# Shaping a nanobody against a LUD domain protein

The target is a LUD domain-containing protein from Mortierellaceae fungi, possibly a single domain of it. Its site is built mostly from helices and loops, mixing charged and hydrophobic side chains.

Target sequence: MSIPQNTNLKETHAELTKSDEKVQSLASSHYSKPASAERINAAKAALEANGFKVYVVNTRADAFEAVKNLIPAGKSINNAHSTTLEEIGFITYIKGETPWKNVHGDILAEKDPVKQAELRRIAGSTVDYYLTSVASITETGHLAHGDLSGSKVGGVAFGSANVIVVAGSNKIVKDELEAWKRQEEYALPLESARVRIAYGLPASAITHYEVIRKANPFNANRIQVIIVNEALGY

Starting nanobody: QVQLVESGGGLVQAGGSLRLSCAASGSILDIDAEGWYRQAPGKQRELVAAIYEEFGTKYADSVKGRFTLSRDNAKNTVYLQMNSLKPEDTAVYYCNVYALKKYWGQGTQVTVSS

Co-folded model of the target and the binder:
């Protein structure tokens, strides 16, 4: 089976840093570079020691296959906006026929804006499988991500029955202090560049910042992490 | 290169209706935003309505209740249904898509006579 080609693959960081003067200096940031095998293995071991279910795959194509294998047919799905999910081809795939109930698509199809907002808040946060990326994976085995609207944090923290995290090895950082630094100094400025173009907003913001430090031992495997041996997203 | 093509503009009397269509000449992947802007002579281009991937559908205050934005996923086409048209709706209407970069149509004229 072939994965749909995404013309935006591996160009989002480069395109934003080229087209937005406020983030031009981030073109050479070390946060954009993949991690060594040693750092990937350290992050995996630390996440497993904290009770997370972890998969390491070599390519974005393998990441896409791993996501498909983790979601049973008939289950409902929703996703955060994620350049990582776009770059593995997942977002393009779910716009066609899939074996899942695509709640994100149902929300966008609702023509009544009051009903649409309610669906986004309620149905969008309580799916069988919520798919996202993170801003950082720490070598101490923690997941860190930021949110503007709060909708991602709500689905990830509790509302969704299962969470699948997909992250390129460029997201691996030393610890929680560096995770915050990566979020504030690298991810947020790049996200601000995207929203200036996409939505006409002057900047994004970190209204919610979540650090997930351990898996819940009474609901093991709820959060499953796929680390990809490529640079993905930002 | 992908082009956006608007259709459905024209001359209409106040109180009338028009339906604008926007179709892409090829595939645009990973759309973050799509919708319509308008520009009247001597004025800045302004948002009319957009579907945002993250935030849903939004309308300018001046068109709420009169205009409806919709998408036909099978045809990959975005429509703007404009009802109860007023002379101040007279403008060139532009289709716009953002998917990493912005795509603009060439515009379609809407003229509302009193």

Residues are numbered sequentially along each chain, not by an antibody scheme. Every structure and effect here comes from a computed model of the interface, not from measurement. Each mutant is made from, and compared with, the best design so far, called the baseline.

## The three binding loops

What do D32N and E54D together do to affinity?

Result: Predicted affinity falls sharply. In the baseline, binder D32 and E54 both form salt bridges with target R194, and they hydrogen-bond to target H81 and Y199, respectively. The mutant cannot be placed reliably. Neutralizing one acid and shortening the other probably undermines this network, though their effects cannot be separated.

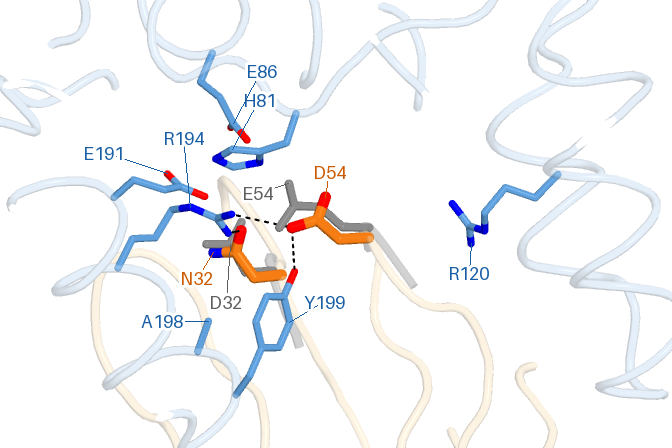
D32N and E54D near target H81, R194 and Y199, with old side chains gray, new ones orange and target residues blue. Each close-up shows one of several predicted models, with close polar atoms joined by dashes; only those that persist from model to model count as bonds in the text.

Does L100V tighten or loosen binding?

Result: Greatly loosened, by prediction. Binder L100, in CDR3, rests against target T12 and E15, and with valine no dependable pose emerges. The shorter, beta-branched side chain may not reach this helix.

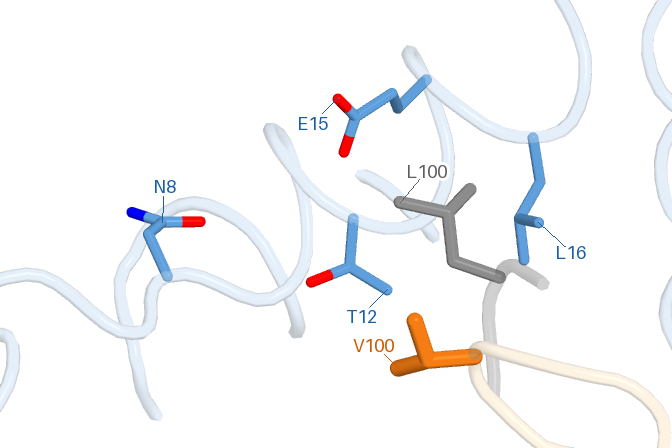
L100V beside target T12, E15 and L16.

Is G56A affinity-enhancing, affinity-reducing or neutral?

Result: Strongly affinity-reducing in the model. Binder G56 only grazes target L108 and Q116, yet alanine leaves the docking uncertain. CDR2 may need a backbone shape that favors glycine, or lack room for a methyl group.

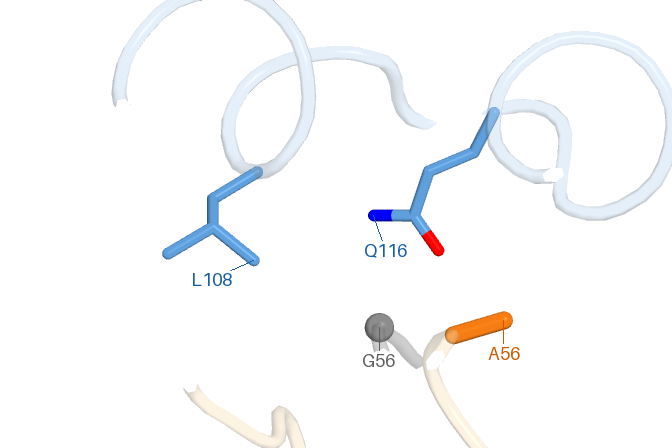
G56A laid onto the earlier design's pose, near target L108 and Q116.

Does binding go down after D30R?

Result: No, it is predicted to go up, and this mutant becomes the baseline. Binder D30, in CDR1, hydrogen-bonds to target N6 but sits beside negatively charged target E86. Arginine lies against target H81, E86 and I91 and hydrogen-bonds to target H81, T83 and the S82 backbone. Relieving the repulsion and filling this space apparently outweigh approaching positive target R194.

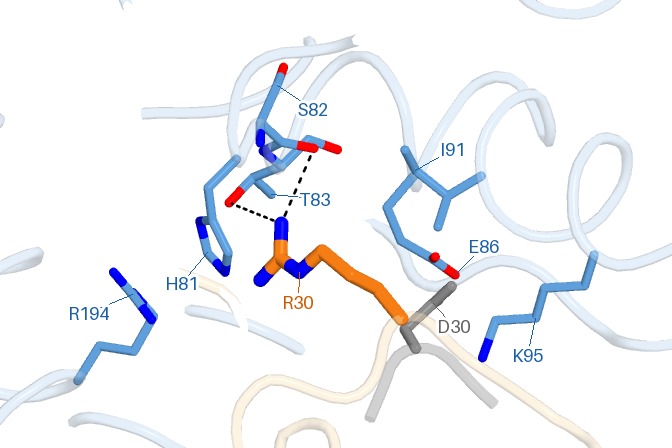
D30R among target H81, T83, E86 and I91.

## Around target H81, I197 and Y199

How does binding shift, if at all, with Y98I and L100I?

Result: It shifts downward in the prediction. Binder Y98 touches target I197 and A198, whereas I98 keeps only the latter. Binder I100 trades target T7 for L16, the pose moves, and CDR1 loses some contacts. Either substitution could be responsible.

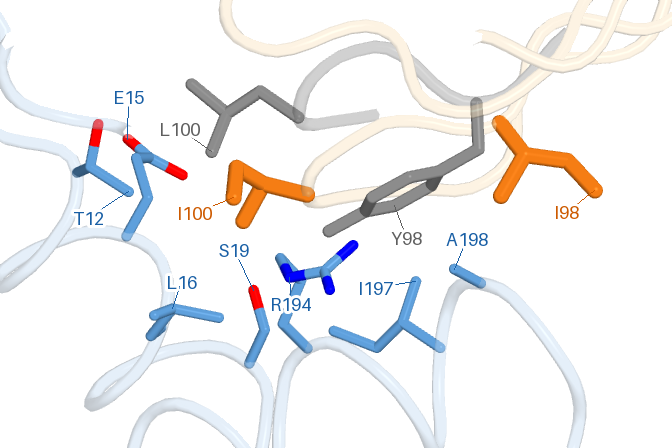
Y98I and L100I near target T12, L16, I197 and A198.

What effect do E53S and E54Q have on affinity?

Result: Computed affinity drops steeply. Binder E53 hydrogen-bonds to target H104, while binder E54 pairs with target R194. The mutant finds no convincing pose. Serine may be too short, and glutamine cannot form the salt bridge, although it removes a like charge near target E191.

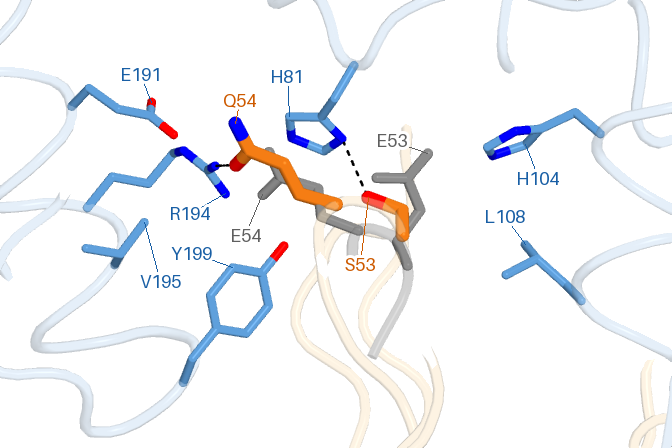
E53S and E54Q near target H81, H104, R194 and Y199.

With Y98F, is binding tighter or looser?

Result: Much looser, the model suggests, with no reliable placement. Only a hydroxyl is removed, and phenylalanine could in principle still cover target I197 and A198. The baseline contacts do not explain so large a loss.

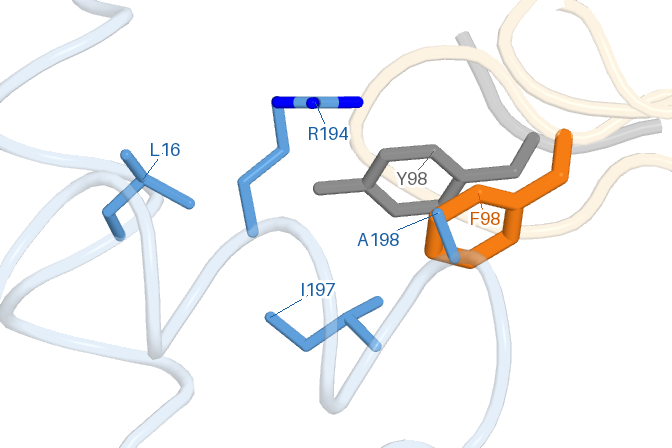
Y98F beside target R194, I197 and A198.

How would you classify S27G with Y98W: enhancing, reducing or neutral?

Result: Strongly reducing for predicted affinity, and the pose is unresolved. Binder S27 only brushes target P4 and Q5. Glycine may make CDR1 too flexible, or tryptophan may be too bulky beside target I197 and A198.

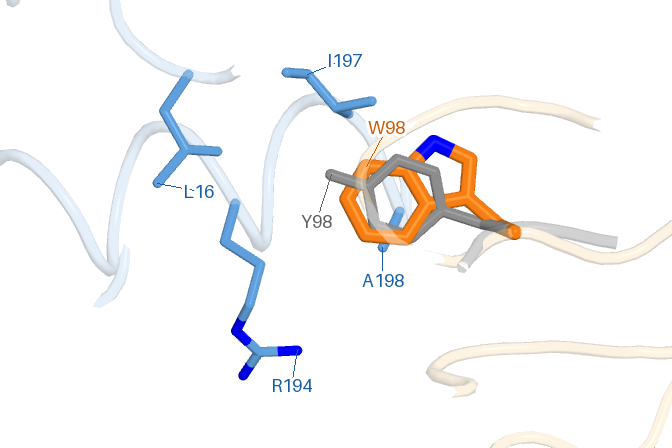
Y98W beside target L16, I197 and A198.

Do I28L and D32M weaken binding?

Result: Yes, severely in the model, which settles on no pose. Binder I28 is peripheral, but binder D32 hydrogen-bonds to target H81 and pairs with target R194. Methionine cannot replace that chemistry, making it the likelier cause, though it is not tested alone.

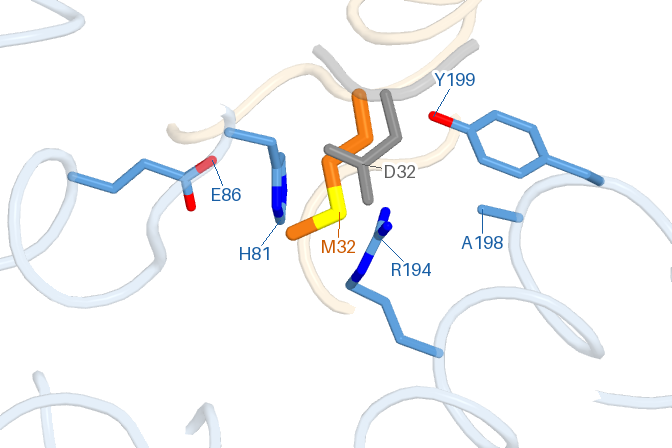
D32M among target H81, R194 and Y199.

## The rim and the CDR2 face

Which way, if any, does binding move with S27T and I51T?

Result: Far downward, as computed. Binder position 27 loses its faint contact with target P4 and Q5, while position 51 still skims target L108. These contacts hardly explain the drop; isoleucine may help support CDR2 from within.

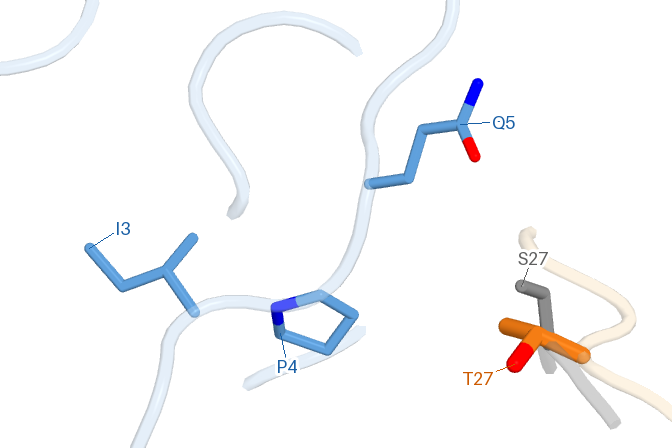
S27T near target I3, P4 and Q5.

How does Y52E affect affinity?

Result: Predicted affinity decreases. Glutamate still meets target Y199, but the binder loses hydrogen bonds to target Q116 and G105 and a salt bridge to target E15. The aromatic ring may help seat the wider interface.

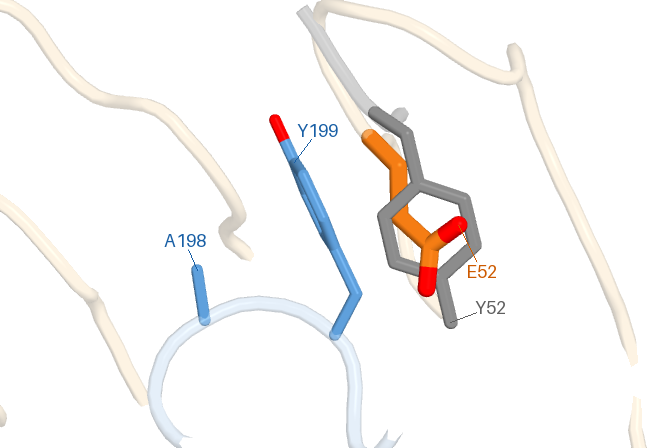
Y52E beside target A198 and Y199.

Do Y59V and K101N tighten or loosen binding?

Result: Seemingly neither, by prediction, so the baseline stays. Binder position 59 gives up marginal contacts with target K111 and P113. Binder position 101 exchanges its salt bridge to target E15 for contacts with target K10, T12 and the H13 backbone. The pose shifts, and gains may offset losses.

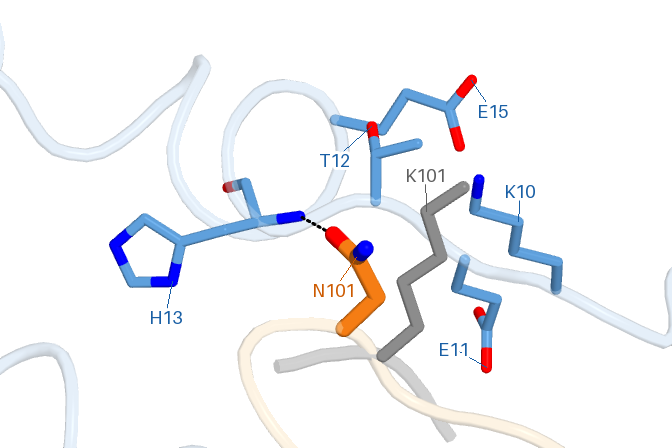
K101N near target K10, T12, H13 and E15.

## Around target E86, H104 and Q116

Is E53D with L100R enhancing, reducing or neutral?

Result: Affinity-enhancing in the model, and both substitutions join D30R in the baseline. The shorter binder D53 keeps its hydrogen bond to target H104. Where leucine leans on target T7, T12 and E15, binder R100 hydrogen-bonds to target T12 and reaches target E86. A positive charge plausibly suits that acid, but neither substitution is isolated.

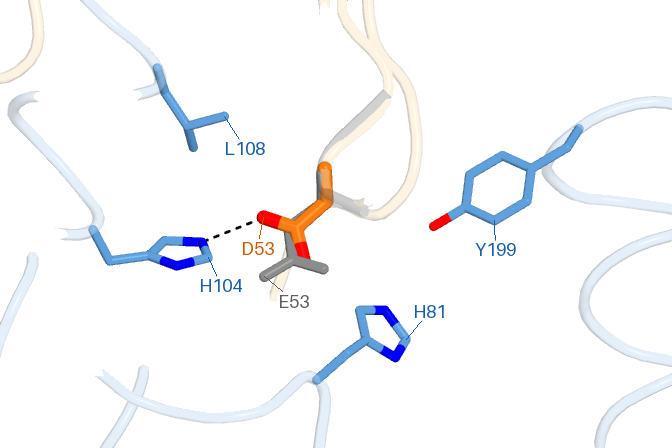
E53D beside target H81 and H104.

After I28V and D53N, does binding go down?

Result: Yes, modelled binding declines. Binder V28 keeps a backbone hydrogen bond to target T92, and binder N53 hydrogen-bonds to target H81 as well as H104, while binder R30 rearranges around target H81. The contacts offer no clear cause, though the lost negative charge may matter.

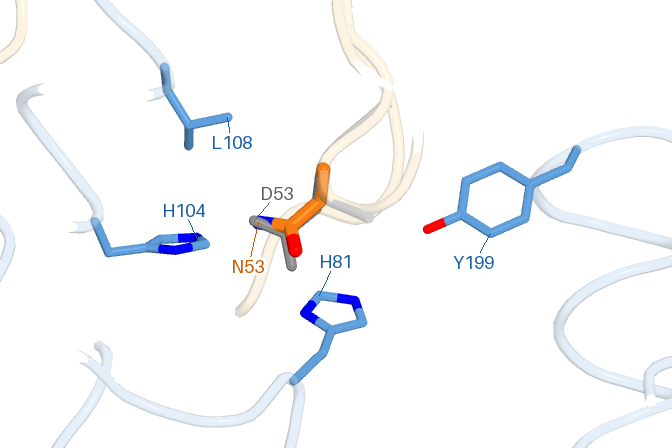
D53N beside target H81 and H104.

Does R30L shift binding at all?

Result: Predicted binding stays about level, and arginine remains in the baseline. Leucine loses the side-chain hydrogen bonds but still nestles against target H81, E86 and I91. This suggests that position 30 benefits from packing and the absence of an acid more than from positive charge.

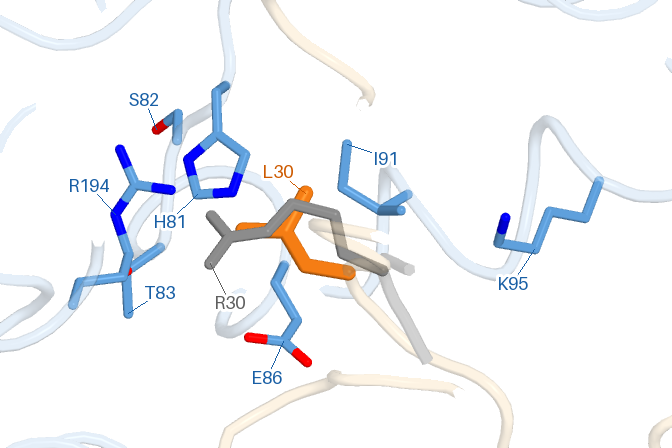
R30L among target H81, S82, E86 and I91.

What do R30Q and T57I do to affinity?

Result: Predicted affinity increases, and both are kept. Binder Q30 preserves the packing on target H81, E86 and I91 and the bond to the target S82 backbone, without a positive charge near target R194. Binder I57 replaces threonine's hydrogen bonds to target Q116 with packing against target K111, P113 and Q116. Either or both may supply the gain.

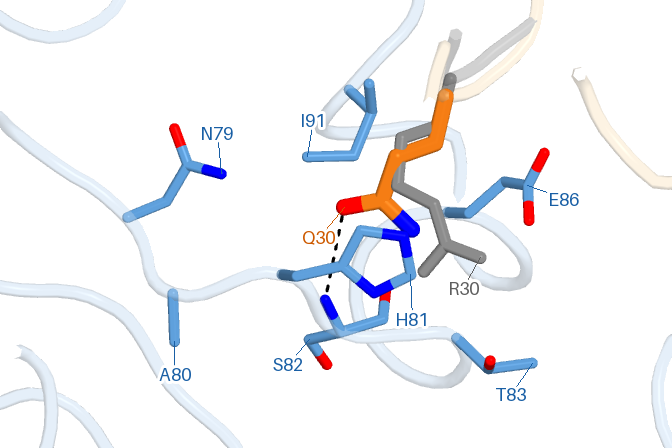
R30Q among target H81, S82, E86 and I91.

## The whole interface

The best design carries D30Q, E53D, T57I and L100R. It is predicted to bind far better than the starting nanobody, with a confidently modelled interface.

Final nanobody: QVQLVESGGGLVQAGGSLRLSCAASGSILQIDAEGWYRQAPGKQRELVAAIYDEFGIKYADSVKGRFTLSRDNAKNTVYLQMNSLKPEDTAVYYCNVYARKKYWGQGTQVTVSS

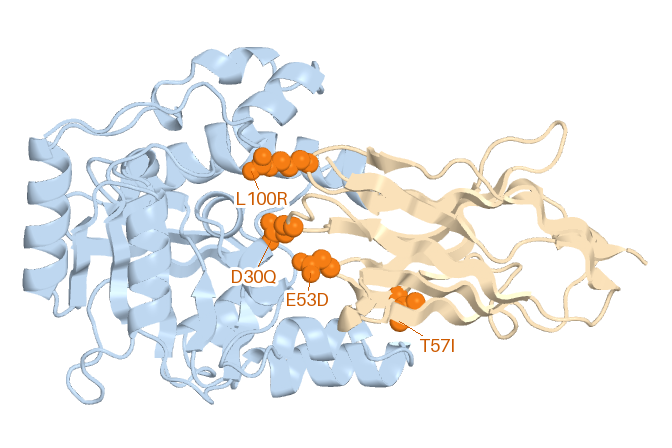
The final complex, with the target pale blue, the binder pale orange and side chains that differ from the start as orange spheres.

The predictions favor an acidic center on the binder: D32 and E54 paired with target R194, and D53 bonded to target H104. Around it, binder Y52 and F55 provide aromatic packing against target Y199, and binder Y98 covers target I197 and A198. Binder position 30 prefers a non-acidic side chain that fills the space by target H81, E86 and I91. A long, positive residue at 100 and a hydrophobic one at 57 also appear suitable, although each is supported only as part of a pair.

The same predictions argue against neutralizing the central acids, placing aspartate at 30 or shortening 100 to valine. They also discourage replacing binder G56 or Y98, where even one added methyl or one missing hydroxyl is costly.